Antibody Fv variants against a Mycobacteriaceae helix-turn-helix regulator

The target was a helix-turn-helix transcriptional regulator from Mycobacteriaceae: MAVPVPLTLETIMSTKDTLTSAEAAEMLGVSPSTLATYRYRGTSPKYTRIGHRTVVYSRRDVERYIKARDAAKAWRDKTR

The starting Fv, numbered sequentially along each chain, was: VH: EVQLVQSGAEVKKPGASVKVSCKASGYSFIFSVFHWVRQAPGQGLEWIGGINANFGTTFYRRKFQGRVTMTADTSTSTVYMELSSLRSEDTAVYYCARILYFPPDYHVYWGQGTLVTVSS VL: DVQVTQSPSSLSASVGDRVTITCRSSQSIDDEYVKNPLSWYLHKPGKAPQLLIYEASKRASGVPDRFSGSGSGTDFTLTISSLQPEDFATYYCQQLNEGTWTFGQGTKVEIK

Co-folded model of the target and the binder:
């Protein structure tokens, strides 16, 4: 099969589209407690509550959040 | 510098709608959550709802669901609150507020307020 | 919806008095990572609200030392250790929950 080889099929299949709060926090570089505070303030990445104490994130939404955060940080640094 | 500038005062008749704007300075707009709070004469502060500018996710107080719509326009760095089916008790000063959170910093910035008067 | 109740609704005090305002939430936030999600605001007519305290006890930037907050769970307190003339205002507690804000009904502080 002579198609552009993506990352391996196993890697594609292992790439989570749905993240736990702990996984999202790791990806964001923050503690789970910090991410919970963001949810509480409404400033977190978009999430879905699936139980009383359980939320999930999409990888795409976490990445979108990170891009927005990096842009905001760059703006802040220019205004210093 | 972070500033919020709201649209001017409005006078409306019962049954009409009002759309209040809140223009935020700075390109960090998309990493922000905006809230709307009102105060009617002689009353306390009342939260109406909020919007996450990045995701368009809205949070409405149950009392206002069905009458309020909040939107964000990233191209103009402006958030809007539209309140429909106005009644005299909707007469109030309407404030927008913006959360800007970069640990360890936590700031809430407020617009100047917009007086909305609903009278027959 | 979460309900938040302040006590008292109003009070009169003299300059120099210690003032205590309490706030009770109908729900404790049941999240093992989130702590003390309550803020206090000062509000004067014709002006925007001013944040005094966040996360129950953290003083916002520029807020004088005489303001302090305490409490956890459902019961929270704002204390003004020595009331000043400029402290005449209405005070609001505010609970945060998953992007929502809930204000208490307010406590009007009148200085004699």
């Amino acid at each position: 099969m002579a198609v552009p080889v993506p990352l391996t099929l196993e890697t594609i299949m292992s790439t989570k589209d749905t993240l736990t709060s702990a996984e999202a926090a790791e990806m964001l570089g923050v503690s789970p407690s910090t991410l919970a505070t963001y949810r509480y303030r409404g400033t977190s990445p978009k999430y879905t509550r699936i139980g009383h104490r359980t939320v999930v994130y999409s990888r795409r939404d976490v990445e979108r959040y990170i891009k927005a955060r990096d842009a905001a940080k760059a703006w802040r640094d220019k205004t210093r | 510098e972070v500033q919020l500038v709201q649209s001017g005062a409005e006078v409306k008749k019962p049954g009409a709608s009002v759309k209040v704007s809140c223009k935020a300075s700075g390109y960090s707009f998309i990493f922000s959550v905006f809230h709307w709070v009102r105060q009617a004469p002689g009353q306390g502060l009342e939260w109406i709802g909020g919007i996450n500018a990045n995701f368009g996710t809205t949070f409405y107080r149950r009392k206002f669901q069905g009458r309020v719509t909040m939107t964000a326009d990233t191209s103009t760095s402006t958030v809007y609150m539209e309140l429909s089916s106005l009644r005299s008790e909707d007469t109030a000063v309407y404030y927008c507020a913006r959360i800007l959170y970069f640990p360890p910093d936590y700031h809430v910035y407020w617009g100047q307020g917009t007086l909305v008067t609903v009278s027959s | 919806d979460v309900q938040v109740t302040q006590s008292p609704s109003s009070l009169s005090a003299s300059v120099g008095d210690r003032v205590t305002i309490t706030c009770r939430s109908s729900q404790s936030i049941d999240d093992e990572y989130v702590k003390n999600p309550l803020s206090w605001y000062l509000h004067k007519p014709g002006k925007a609200p001013q944040l005094l305290i966040y996360e129950a006890s953290k003083r916002a930037s520029g807020v004088p030392d005489r303001f302090s907050g305490s409490g956890s769970g459902t019961d929270f307190t704002l204390t003004i250790s020595s009331l000043q003339p400029e402290d005449f205002a209405t005070y609001y507690c505010q609970q945060l929950n998953e992007g929502t804000w809930t204000f208490g009904q307010g406590t009007k502080v009148e200085i004699k």

All structures and binding effects described here came from computation, and none was measured.

The first design combined heavy-chain Y27I with light-chain N97Y, and predicted binding was reduced relative to the starting Fv. Heavy-chain Y27 had rested against target W75, while light-chain N97 had only grazed target Y40. The variant could not be placed reliably, so its contacts offered no explanation, and neither mutation could be blamed alone.

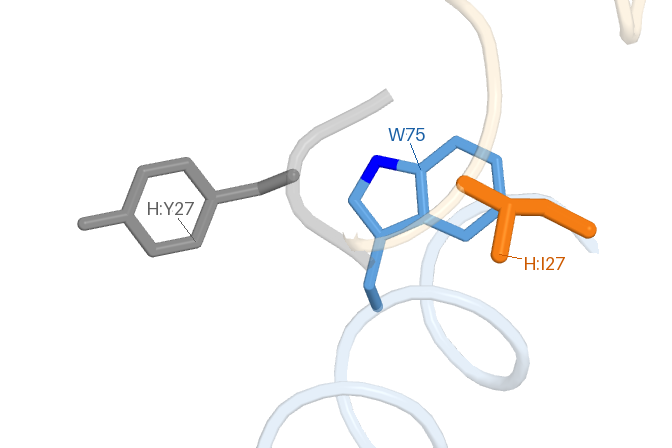
Heavy-chain Y27I near target W75, with the variant overlaid on the earlier pose, the old side chain gray, the new one orange and the target blue. Here and below, any dashes link polar atoms that lie close in one sampled model; the text goes by what most predictions agree on, which may be fewer bonds.

Light-chain D30H left predicted binding essentially unchanged. The CDR-L1 aspartate had hydrogen-bonded to target H52 and formed a salt bridge with target R53, whereas histidine hardly reached either. Those loop contacts apparently contributed little, and the starting Fv remained the current lead.

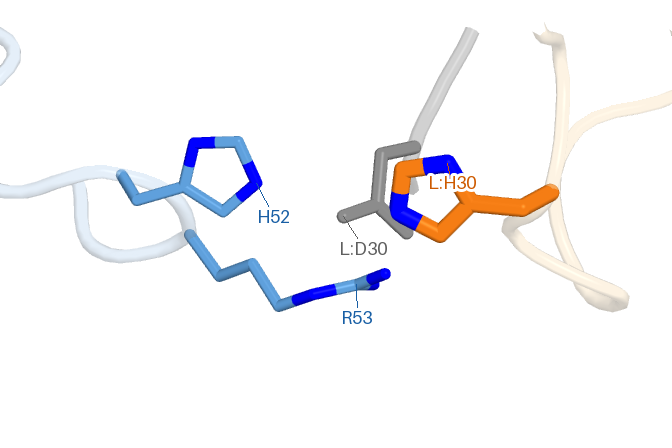
Light-chain D30H beside target H52 and R53, with the old binder overlaid on the new pose.

With heavy-chain F31Y, predicted binding stayed about the same. Tyrosine kept this CDR-H1 position against the target helix at Y65, A68, R69 and A72 and added a hydrogen bond to target Y65. Heavy-chain N52 lost its bond to the target G42 backbone, which may have offset any gain.

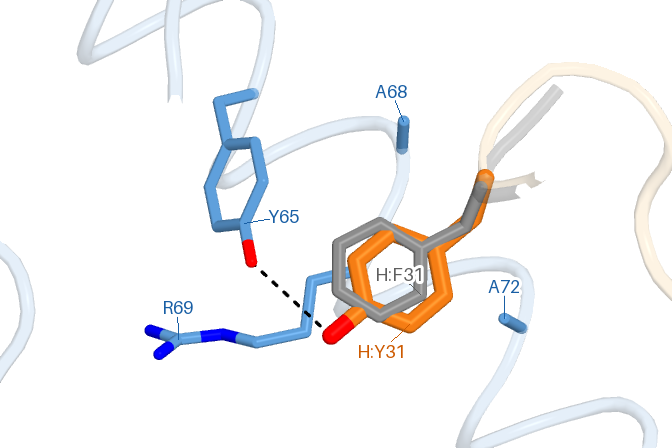
Heavy-chain F31Y with target Y65, A68, R69 and A72.

Light-chain G99W greatly reduced predicted binding. The CDR-L3 glycine had made a backbone-to-backbone hydrogen bond with target Y40, and no dependable pose emerged for the mutant. Such a close approach plausibly left no room for an indole, or needed a backbone shape that glycine adopts more easily.

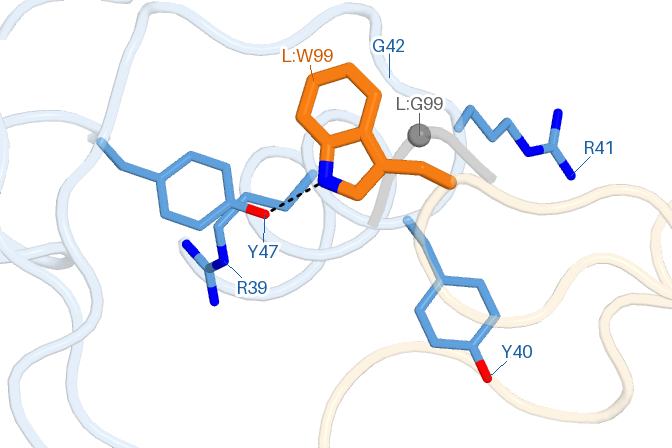
Light-chain G99W with target R39, Y40, R41, G42 and Y47.

Pairing heavy-chain F31L with light-chain D30S made no real difference to predicted binding. Leucine still covered target A68 and A72, though no longer Y65 or R69, and serine traded the salt bridge to target R53 for a backbone hydrogen bond. Covering the alanines may have been the main job of heavy-chain position 31.

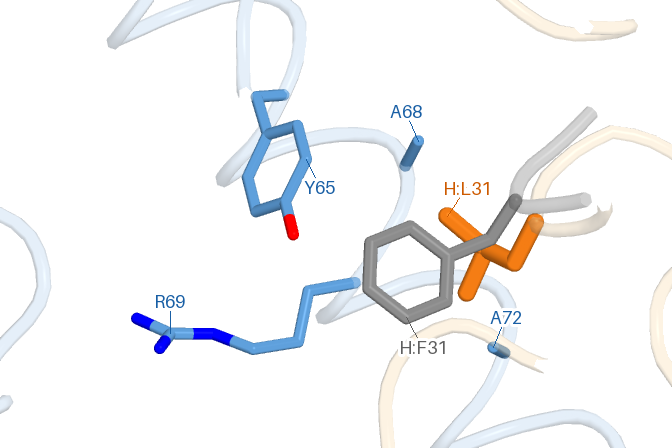
Heavy-chain F31L with target Y65, A68, R69 and A72.

After heavy-chain F102Y, predicted binding was about level with the current lead, still the starting Fv. The CDR-H3 ring moved from target A72 and R76 to target R69 and K73, suggesting that this helix could accommodate an aromatic ring in more than one way.

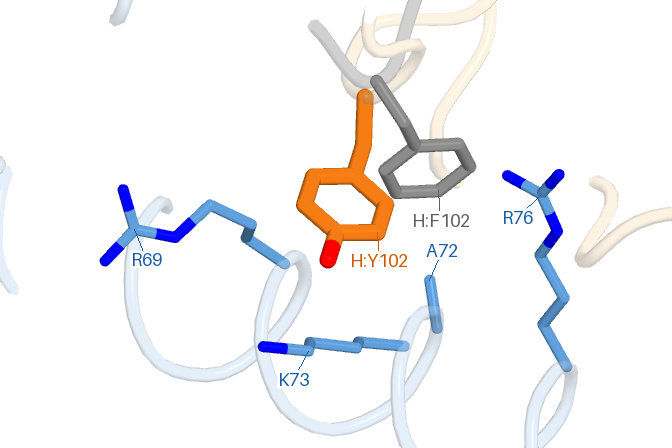
Heavy-chain F102Y with target R69, A72, K73 and R76.

Light-chain P37M improved predicted binding, and this design became the current lead. Proline had touched only target Y40, while methionine also reached target T37, and nearby light-chain V34 picked up target S33. A longer, flexible nonpolar side chain probably fitted this helical surface better, although removing proline could also have relaxed CDR-L1.

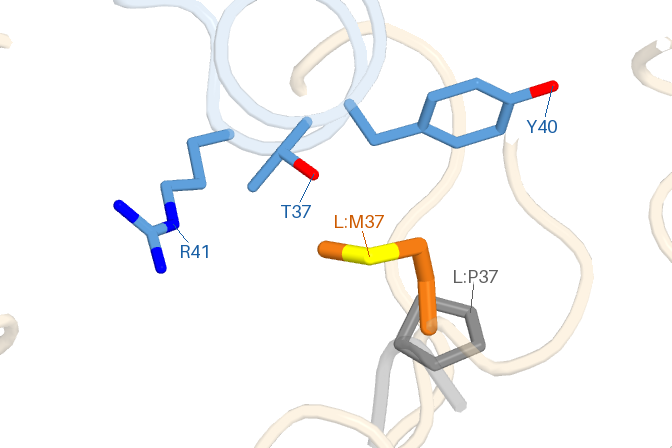
Light-chain P37M with target T37, Y40 and R41.

At the same position, light-chain M37I reduced predicted binding. Isoleucine kept target Y40 but lost T37, and heavy-chain Y101 and F102 came away from target Y65, which they contacted in the current lead. Hydrophobicity alone seemed insufficient without the reach of an unbranched chain, and methionine stayed.

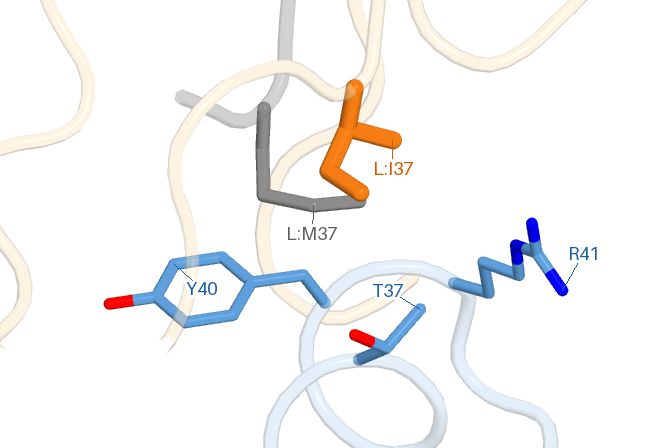
Light-chain M37I with target T37, Y40 and R41.

The next design carried heavy-chain F102S and light-chain D30S, and its predicted binding was reduced. In the current lead, heavy-chain F102 lay across target Y65, A68, R69 and A72, with its backbone hydrogen-bonded to target R76. Serine there held no stable contact, and the light-chain serine gave up the salt bridge to target R53. Since D30S had been tolerated in another pairing, the missing ring was the likelier cause, though this design did not isolate it.

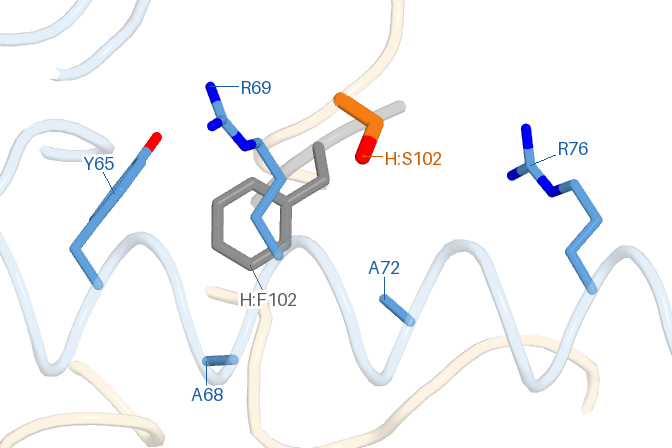
Heavy-chain F102S with target Y65, A68, R69, A72 and R76.

Light-chain Y33D had no appreciable effect on predicted binding. Tyrosine had leaned on target P32 and S33 and made a backbone hydrogen bond to the latter. Aspartate kept only the packing against target S33, so the ring appeared dispensable.

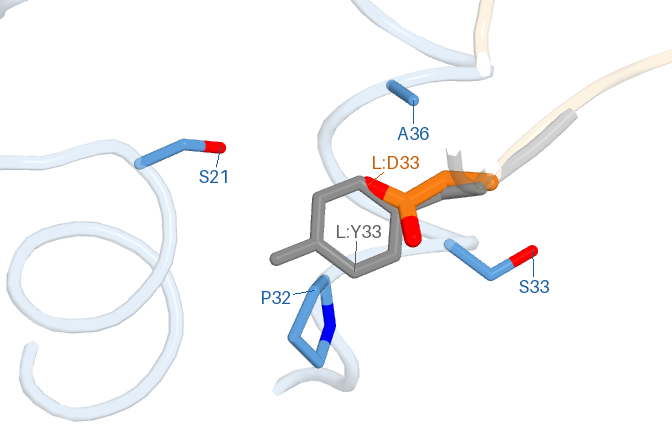
Light-chain Y33D with target S21, P32, S33 and A36.

With heavy-chain F102D, predicted binding was reduced. Aspartate formed a salt bridge with target R76 but abandoned the packing along the helix, and light-chain D31 lost its salt bridge to target R39. A charge pair, which is costly to desolvate, was presumably a poor exchange for buried aromatic surface.

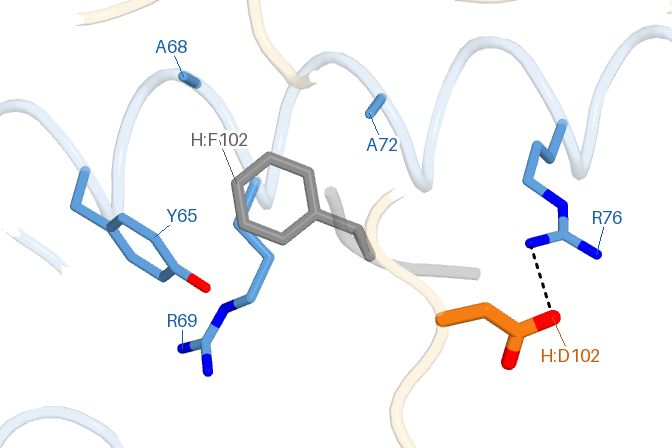
Heavy-chain F102D with target Y65, A68, R69, A72 and R76.

Heavy-chain Y101W together with light-chain D30N reduced predicted binding. Tryptophan retained the tyrosine's contacts with target T43 and Y65 and added A68, which neighboring heavy-chain F102 lost. Asparagine only brushed target Y40 and R53, with no salt bridge. Crowding in CDR-H3 was a plausible cause, but the effects of the mutations could not be separated.

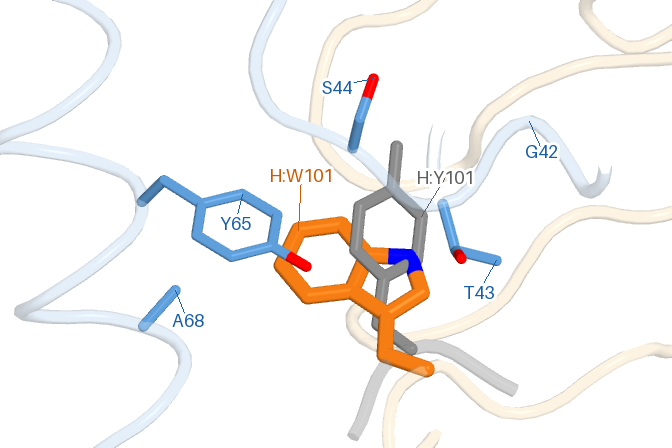
Heavy-chain Y101W with target G42, T43, S44, Y65 and A68.

Heavy-chain F31V brought a large reduction in predicted binding. Phenylalanine had covered target A68 and A72 in the current lead, whereas valine met A68 and R69. Heavy-chain F102 also slipped off target A68, and the salt bridge from light-chain D31 to target R39 disappeared. The short, beta-branched valine may have been unable to span the alanines as phenylalanine, tyrosine and leucine had.

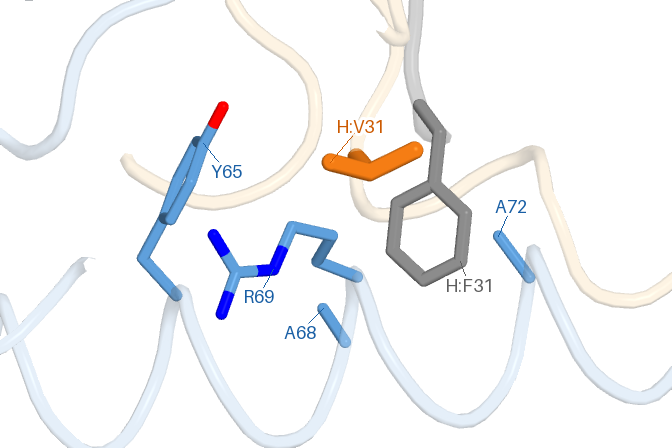
Heavy-chain F31V with target Y65, A68, R69 and A72.

When heavy-chain S28P and P103V were introduced together, predicted binding improved, and both joined light-chain M37 in the current lead. Serine had scarcely touched target W75, but proline packed against it, and heavy-chain Y27 regained contact with it too. Heavy-chain position 103 had no lasting target contact before or after. Proline rings often sit well on indoles, but an indirect effect of valine on CDR-H3 was also possible, so the credit belonged to the pair.

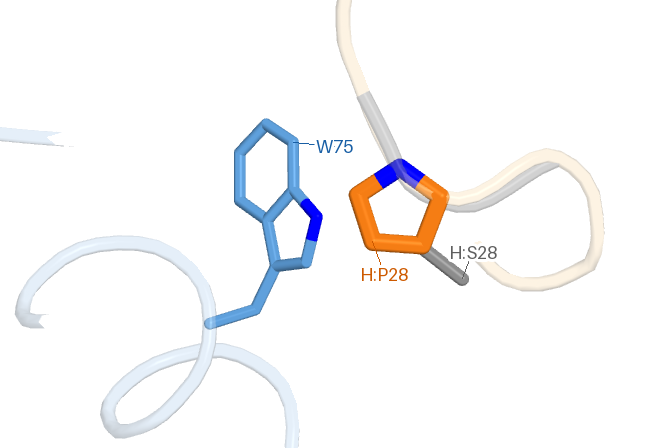
Heavy-chain S28P with target W75.

The combination of heavy-chain F31R and I99V reduced predicted binding. Arginine shifted the contact from target A68 and A72 to A71 and A72, while valine, like isoleucine before it, merely skimmed target R41 and T43. A positive charge probably suited this nonpolar patch on an arginine-rich helix poorly, although I99V may have contributed.

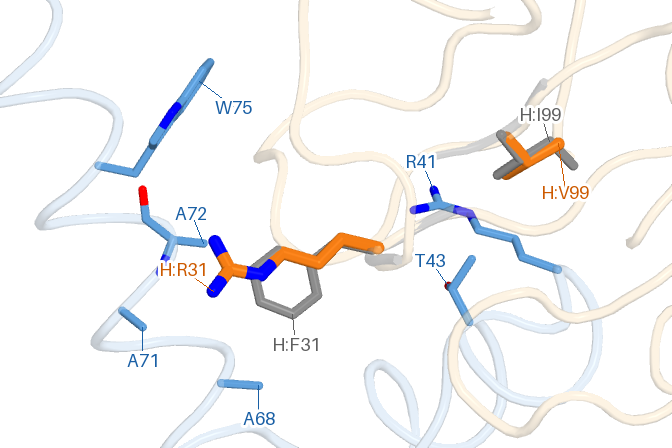
Heavy-chain F31R and I99V with target R41, T43, A68, A71, A72 and W75.

Heavy-chain N54L improved predicted binding and was carried into the current lead. The CDR-H2 asparagine had made no persistent contact in the preceding lead. Leucine settled against target A68, and its backbone hydrogen-bonded to target R64. Heavy-chain F55 gained target D61 and R64, and heavy-chain F31 gained target A71, suggesting that the added nonpolar surface helped seat both loops on the helix.

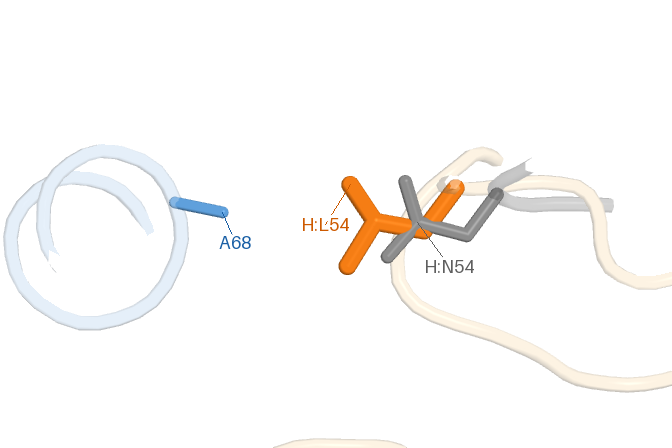
Heavy-chain N54L with target A68.

With heavy-chain F102L, predicted binding was sharply reduced. Leucine held target Y65 and R69 but lost A68, A72 and the backbone bond to R76, and heavy-chain Y101 lost its hydrogen bond to the target S44 backbone. Of the replacements tried here only tyrosine had been tolerated, which pointed to a need for a broad, flat ring. The contacts did not explain why leucine cost more than serine or aspartate had in an earlier lead.

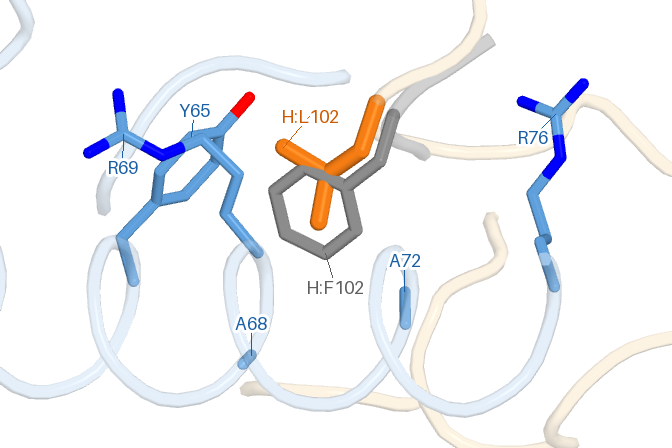
Heavy-chain F102L with target Y65, A68, R69, A72 and R76.

Light-chain T100S left predicted binding effectively unchanged and was not kept. Neither residue engaged the target consistently, and a new contact between light-chain E98 and target Y40 brought no evident benefit.

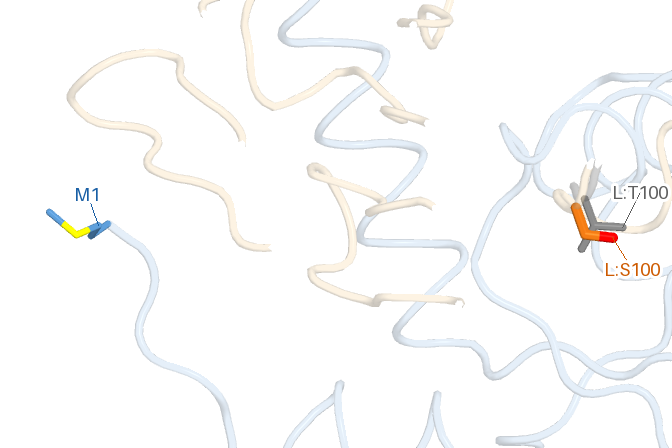
Light-chain T100S with target M1.

The best design overall carried light-chain P37M and heavy-chain S28P, N54L and P103V. Its interface was modelled with confidence, and its predicted binding was greatly improved over the starting Fv. Its sequence was: VH: EVQLVQSGAEVKKPGASVKVSCKASGYPFIFSVFHWVRQAPGQGLEWIGGINALFGTTFYRRKFQGRVTMTADTSTSTVYMELSSLRSEDTAVYYCARILYFVPDYHVYWGQGTLVTVSS VL: DVQVTQSPSSLSASVGDRVTITCRSSQSIDDEYVKNMLSWYLHKPGKAPQLLIYEASKRASGVPDRFSGSGSGTDFTLTISSLQPEDFATYYCQQLNEGTWTFGQGTKVEIK

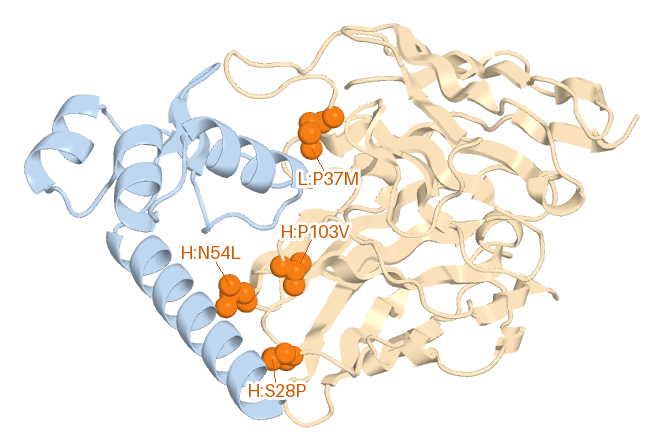
The whole final complex, with the target pale blue, the binder pale orange and the side chains that differ from the start as orange spheres.

The predictions favored nonpolar cover along the target helix from D61 to R76. That meant an aromatic ring at heavy-chain 102, an aromatic or possibly leucine at heavy-chain 31, and leucine at heavy-chain 54, all converging on target A68. Heavy-chain F55 and Y101 linked that helix to the target loop from T43 to K46, while heavy-chain Y27 and P28, the latter tested only alongside V103, covered target W75.

Around target Y40, the predictions favored a long, flexible methionine at light-chain 37 and glycine at light-chain 99. Salt bridges from light-chain E55 to target R41 and light-chain E98 to target R49 were present in both the starting and final models, though never tested directly. Light-chain positions 30, 33 and 100 tolerated the single mutations tried. The models argued against a nonaromatic residue at heavy-chain 102, valine and probably arginine at heavy-chain 31, isoleucine in place of methionine at light-chain 37, and a bulky side chain at light-chain 99.